A nanobody against a bacterial inhibitor of cysteine peptidase

The target, an inhibitor of cysteine peptidase from Pseudomonadota: MSDRVVTRNDQGRTITVQTGDAIVLRIEENLSTGYNWDIAAESGPVLALQHSEHVAATGGLMGCSGMRLLHFVAQAPGSQPIRLQLRRPWDPPNQAIDQFSVTVVVN

The starting nanobody: QVQLQESGGGLVQAGGSLRLSCTYSGQISSNSILGWFRQAPGKERETVATILYSDGGTQYADAVKGRFTISRDNAKDTVYLEMNSLKPEDTAVYYCASIYITGLGRSQVNWGQGTQVTVSS

Computed backbone of the complex, before any changes:
Amino acid sequence: MSDRVVTRNDQGRTITVQTGDAIVLRIEENLSTGYNWDIAAESGPVLALQHSEHVAATGGLMGCSGMRLLHFVAQAPGSQPIRLQLRRPWDPPNQAIDQFSVTVVVN
Amino acid sequence: QVQLQESGGGLVQAGGSLRLSCTYSGQISSNSILGWFRQAPGKERETVATILYSDGGTQYADAVKGRFTISRDNAKDTVYLEMNSLKPEDTAVYYCASIYITGLGRSQVNWGQGTQVTVSS
């Protein structure tokens, strides 16, 4: 059992892991703007989202970017995408300004 | 559930000033944003100013930069909008809101009832 870290550099790639592996997605966001990384409603039996958290920037400057951490477990063999959109909650639907995706293959 | 109540709206002449207040009750998380929004007749609601609860970081619409200031007083559970150099185009219903950001597509926006600001020329 091992942790796999996924970042912006993995955009569009296929990531292969084993059943039982943990996946941590780390991606920059600045919450003071309201733009945050939301999961684009992808669900399935292959990955289980354990939790989501925001980690503030080191140094504590107001309005600085921090990191969104999404924690998944590869719970079954198969293939499942992770798709994120950078959007503000108070904007109308489909007003994302950025997108991120990877495909996770679990053996 | 967060409840929000605005006050301080009214009629003011162009060039004048107003301070809006928004008192809130309920649980505010560190991932929450408090903000002021406005809607003029026949127009879509737009963002005016926001403040991140955790660090106090602010953002402003271009149309109000340098004229409006958002601030908060955590001891009074209140967020303010100081509006200076008011223009007729600032006329709108002003709404306070709290936004709880989850990062799971389930972020929650709670709106106040609004307060009217009318700027006469």

Numbering is sequential along each chain, with no antibody scheme. Target P89 and W90 form a loop that rests among binder I33, F37, T47, T50, I99 and V109. CDR2 covers the target's L31–T33 helix and M62, while CDR3 reaches across the target strands bearing N36, D38 and S52. All structures and outcomes here are computed predictions of the interface, not measurements.

Every mutation is in the binder. Each variant is built on and compared with the working design, the best so far.

S107→Y enlarges a CDR3 serine lying against target P89. The variant ranks far lower and has no reliable pose. The ring may be too bulky here.

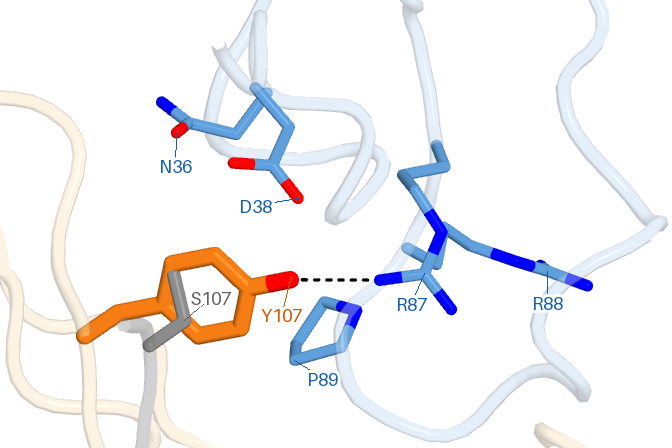
S107→Y near target D38, R87 and P89, with the old side chain gray, the new one orange and target residues blue. These views use one predicted model apiece and draw its polar contacts as dashes; only those that persist from model to model count as bonds in the text.

G56→A + S107→H changes the same serine and a CDR2 glycine that grazes target M62. Predicted affinity falls. H107 meets target D38 and P89, but binder I33 leaves target W90, and binder D55 leaves target M62 and G63. Either mutation could be responsible.

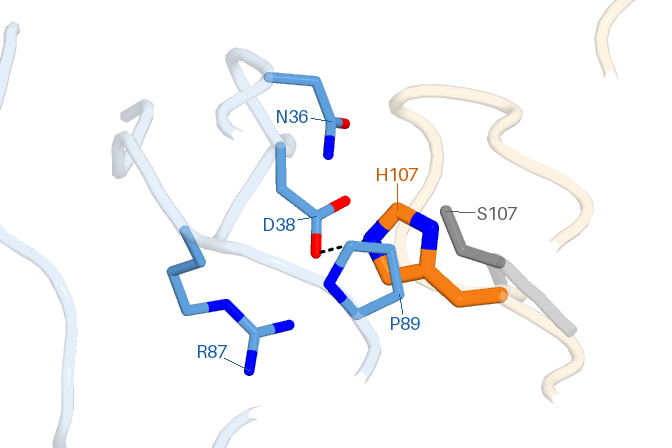
S107→H near target D38 and P89.

I33→N puts an amide in CDR1, where isoleucine touches target W90. This ranks far lower, with no dependable placement. A polar group probably suits the indole face poorly.

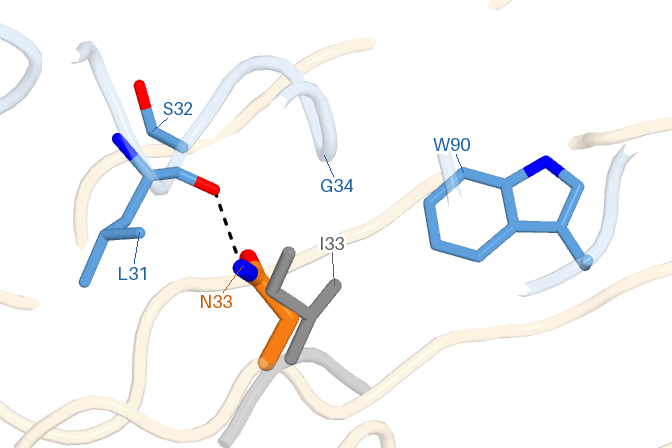
I33→N near target G34 and W90.

G56→S + I99→Y alters the glycine near target M62 and a CDR3 isoleucine contacting target P89 and W90. Predicted affinity falls sharply, and the pose is uncertain. Tyrosine may crowd the target loop, though its effect cannot be separated from the serine's.

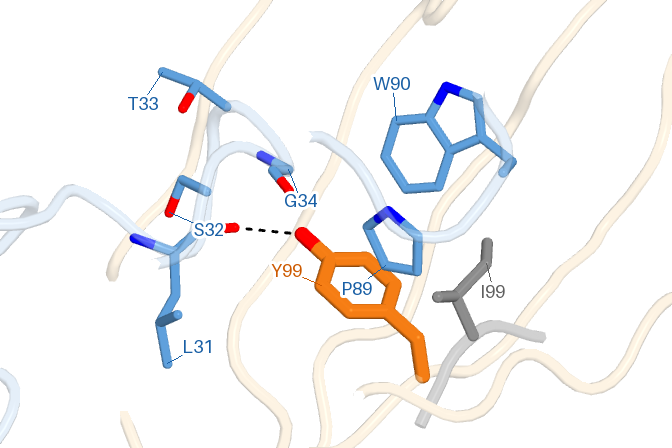
I99→Y near target P89 and W90.

G103→P replaces a CDR3 glycine that skims target N36 through I39. The variant ranks far lower and finds no convincing fit. Proline restricts the backbone and lacks an amide hydrogen, either of which could matter beside a strand.

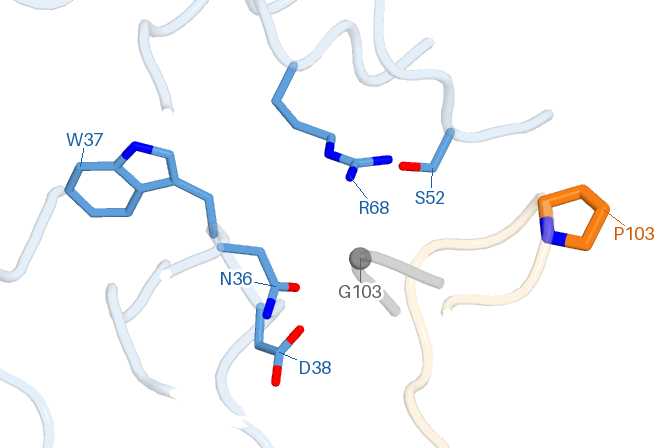
G103→P laid onto the earlier pose, near target N36, W37 and D38.

N31→D + G105→R changes a CDR1 residue lightly touching target L31 and H54, and a CDR3 glycine whose backbone hydrogen-bonds to target D38. Predicted affinity rises, and both mutations are kept. D31 settles against target L31, and R105 against target A40, despite the like charge of target R87 nearby. Binder G103 gains a backbone hydrogen bond with target I39, while binder L104 withdraws from target L49 and S52. Closer pairing with the strand may help, but neither mutation can be credited alone.

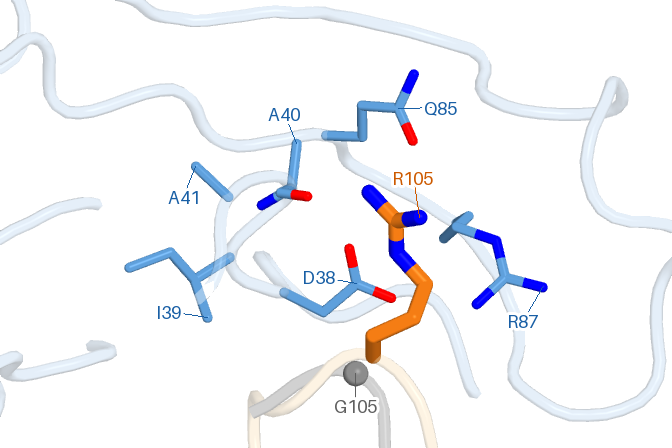
G105→R near target D38, A40 and R87.

I101→L moves the branch point of a CDR3 side chain touching target L31, G34 and N36. The variant ranks higher and becomes the working design. Leucine keeps those partners and adds target P89, and the backbones of binder L101 and T102 hydrogen-bond to target R68. The new shape seems to seat the loop better, outweighing lost contacts with target S32.

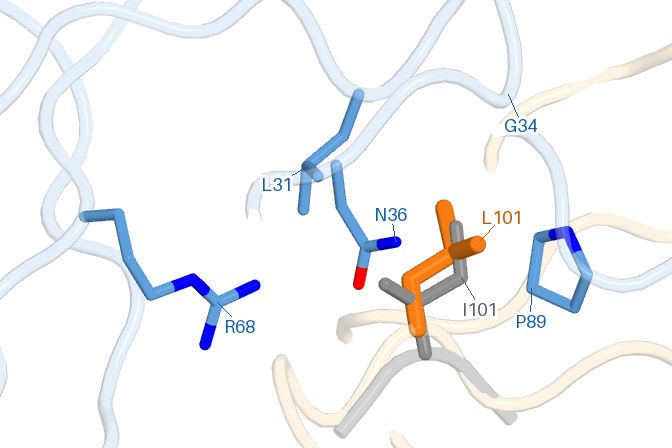
I101→L near target L31, R68 and P89.

G57→S adds a side chain where CDR2 brushes target S32, M62 and G63. Predicted affinity rises, so the serine stays. It lies against target M62, plausibly filling a small gap, while binder R105 gains a hydrogen bond to target Q85.

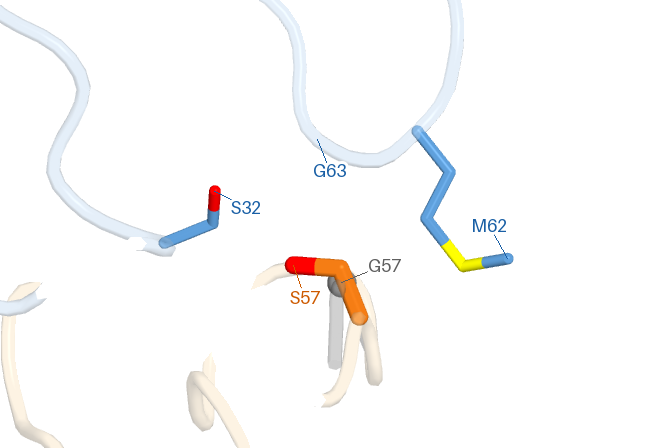
G57→S near target S32, M62 and G63.

G103→N changes the glycine whose backbone now bonds to target N36 and I39. The result ranks far lower. Asparagine hydrogen-bonds to target S52, but binder T102 loses its bond to target R68, and binder R105 its salt bridge with target D38. Together with the proline result, this suggests that the close approach requires glycine.

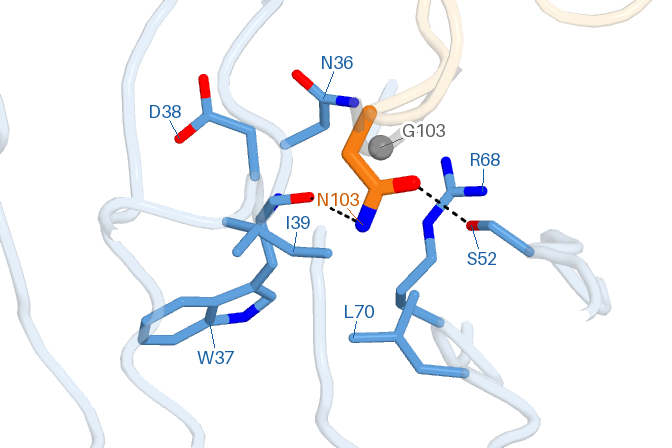
G103→N near target N36, I39 and S52.

S107→G removes the side chain beside target P89. Predicted affinity falls steeply. Binder R106 gains a salt bridge with target D38, but CDR3 loses backbone bonds to target N36 and R68. Added flexibility may let the loop slip.

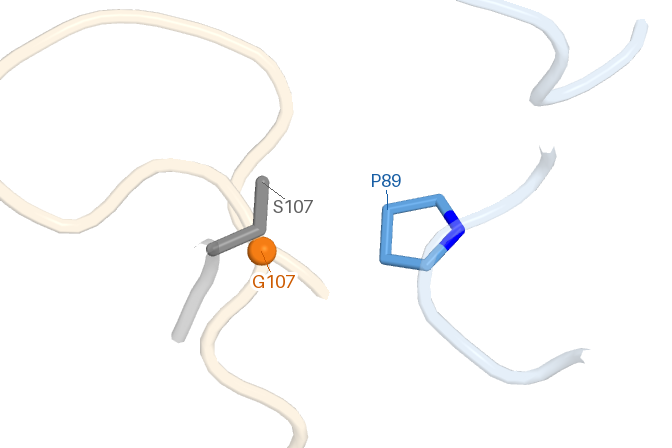
S107→G near target P89.

L52→I reshapes a CDR2 leucine resting on target L31 and S32. It ranks far lower, without a trustworthy pose. Branching next to the backbone may spoil the fit against the helix.

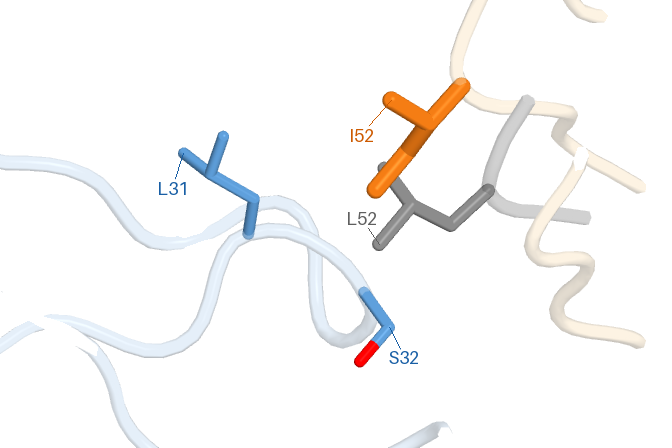
L52→I near target L31 and S32.

L104→I + Q108→P changes two CDR3 residues, one glancing off target D38, I39, L49 and S52, the other without a stable partner. The pair ranks lower. I104 remains marginal and P108 makes no lasting contact, so the contacts offer little explanation.

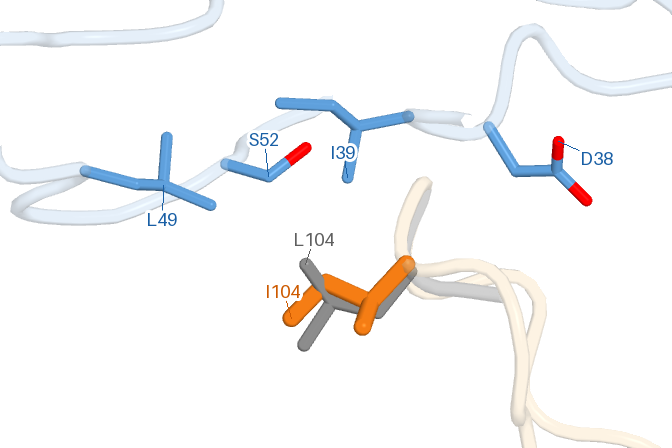
L104→I near target D38, I39, L49 and S52.

L52→T shortens the leucine on target L31 and S32 and adds a hydroxyl. There is a large fall in predicted affinity. Threonine reaches only target S32. Like isoleucine it branches early, which suggests that leucine's shape and reach matter here.

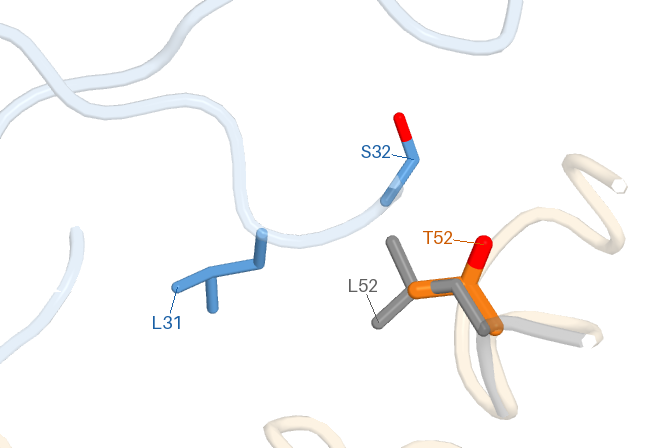
L52→T near target L31 and S32.

I99→V trims a carbon from the side chain against target P89 and W90. The ranking is essentially unchanged, and the working design keeps isoleucine. Valine holds both partners, so that carbon appears dispensable. Binder R105 gains a bond to the target's D38 backbone, while binder S107 leaves target P89.

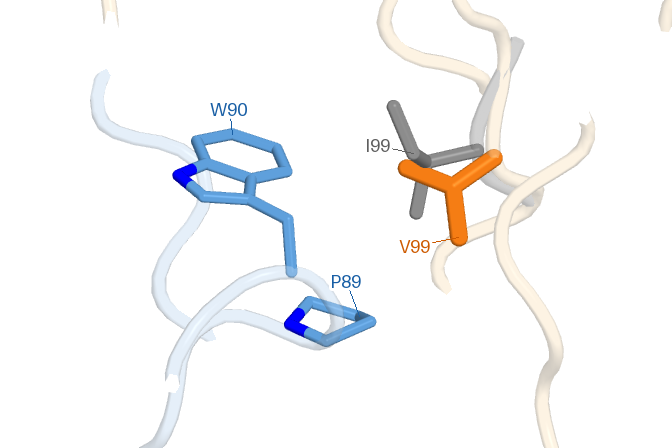
I99→V near target P89 and W90.

T50→P replaces a CDR2 threonine flanking target W90. Predicted affinity falls. Proline only grazes target S32, probably leaving the tryptophan less enclosed.

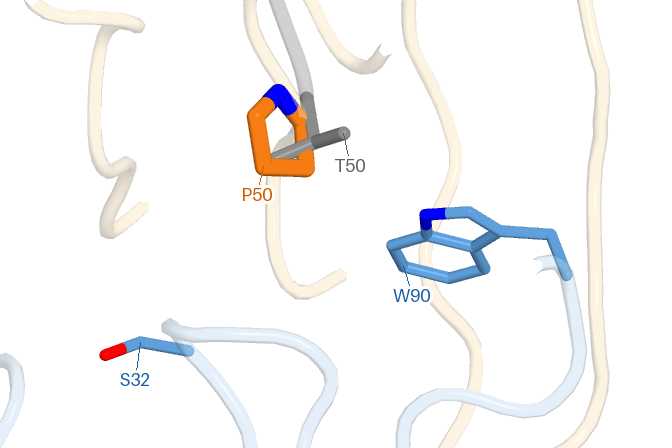
T50→P near target S32 and W90.

L101→G removes the side chain spanning target L31, G34, N36 and P89. The variant ranks far lower. Glycine has no persistent partner, and binder D31, I33 and D55 also lose contacts, suggesting that the leucine anchors more than its own loop.

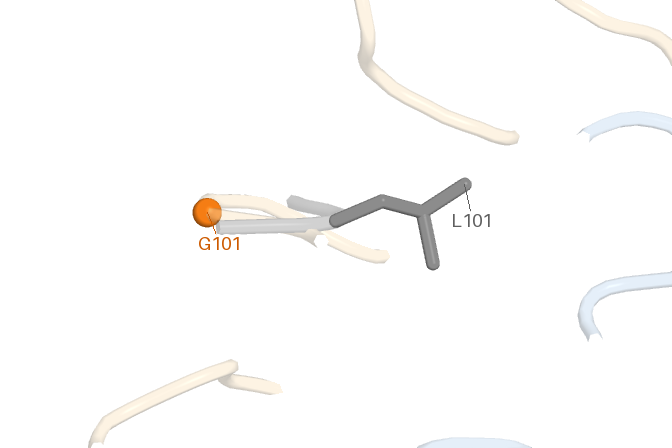
L101→G, with the old binder laid onto the new pose.

L104→N makes a polar residue of the leucine loosely touching target D38, I39, L49 and S52. It ranks lower. Asparagine also makes only faint contact, but binder G103 and R105 lose their backbone bonds with target I39. Leucine may help hold its neighbors in register.

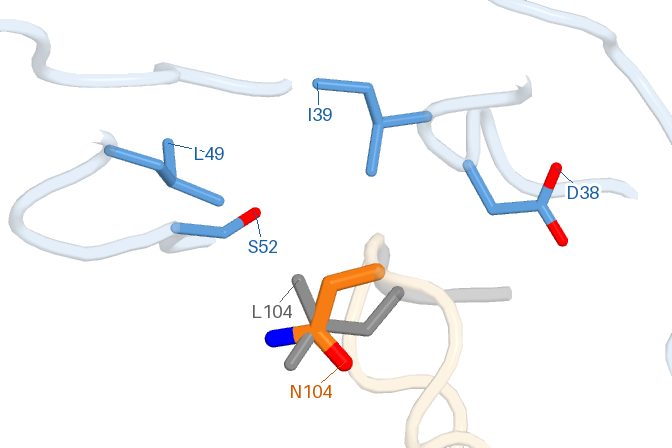
L104→N near target D38, I39, L49 and S52.

I99→V + Y100→P repeats the trim beside target P89 and W90 and replaces a CDR3 tyrosine with no consistent target contact. Predicted affinity rises, and both mutations join the working design. V99 behaves as before, P100 just reaches target P89, and binder R106 now lies against target E42. Since valine alone is neutral, proline probably supplies the gain, perhaps by stiffening the loop in a suitable shape.

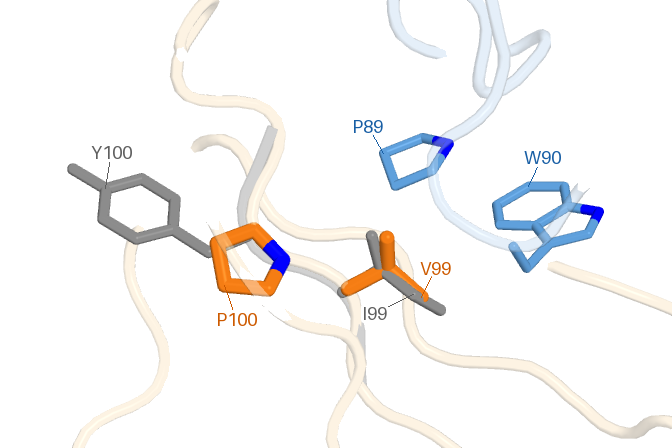
I99→V + Y100→P near target P89 and W90.

The best design carries N31→D + G57→S + I99→V + Y100→P + I101→L + G105→R. It ranks far higher than the start, and its interface is predicted with confidence.

Its sequence: QVQLQESGGGLVQAGGSLRLSCTYSGQISSDSILGWFRQAPGKERETVATILYSDGSTQYADAVKGRFTISRDNAKDTVYLEMNSLKPEDTAVYYCASVPLTGLRRSQVNWGQGTQVTVSS

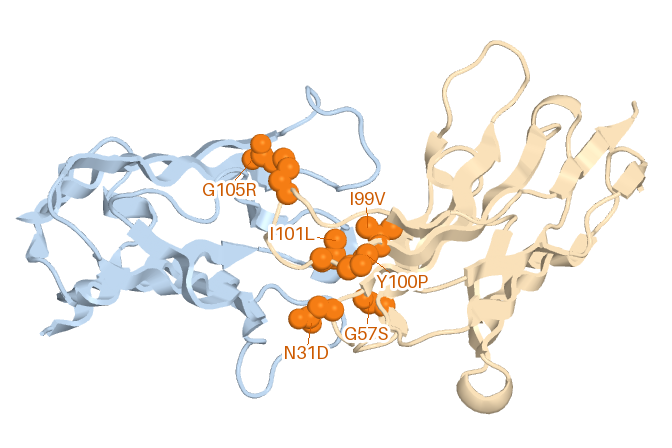
The final complex, with the target pale blue, the binder pale orange and side chains that differ from the start as orange spheres.

Against this target, the predictions favor a largely nonpolar cradle for target P89 and W90, including binder I33, T50 and isoleucine or valine at 99. They favor leucine at binder positions 52 and 101, beside target L31, where even its isomer ranks lower, and serine at 57 against target M62.

Along the target's N36–I39 stretch, they favor backbone pairing by a CDR3 with glycine at 103, leucine at 104 and serine at 107, probably steadied by proline at 100. Binder D31 and R105 are favored as a pair, and binder R105 and R106 end up in salt bridges with target D38 and E42. The changes to avoid are an amide at binder position 33, proline at 50, early branching at 52, loss of the side chain at 101, replacement of G103, and either a bulky ring or glycine at 107.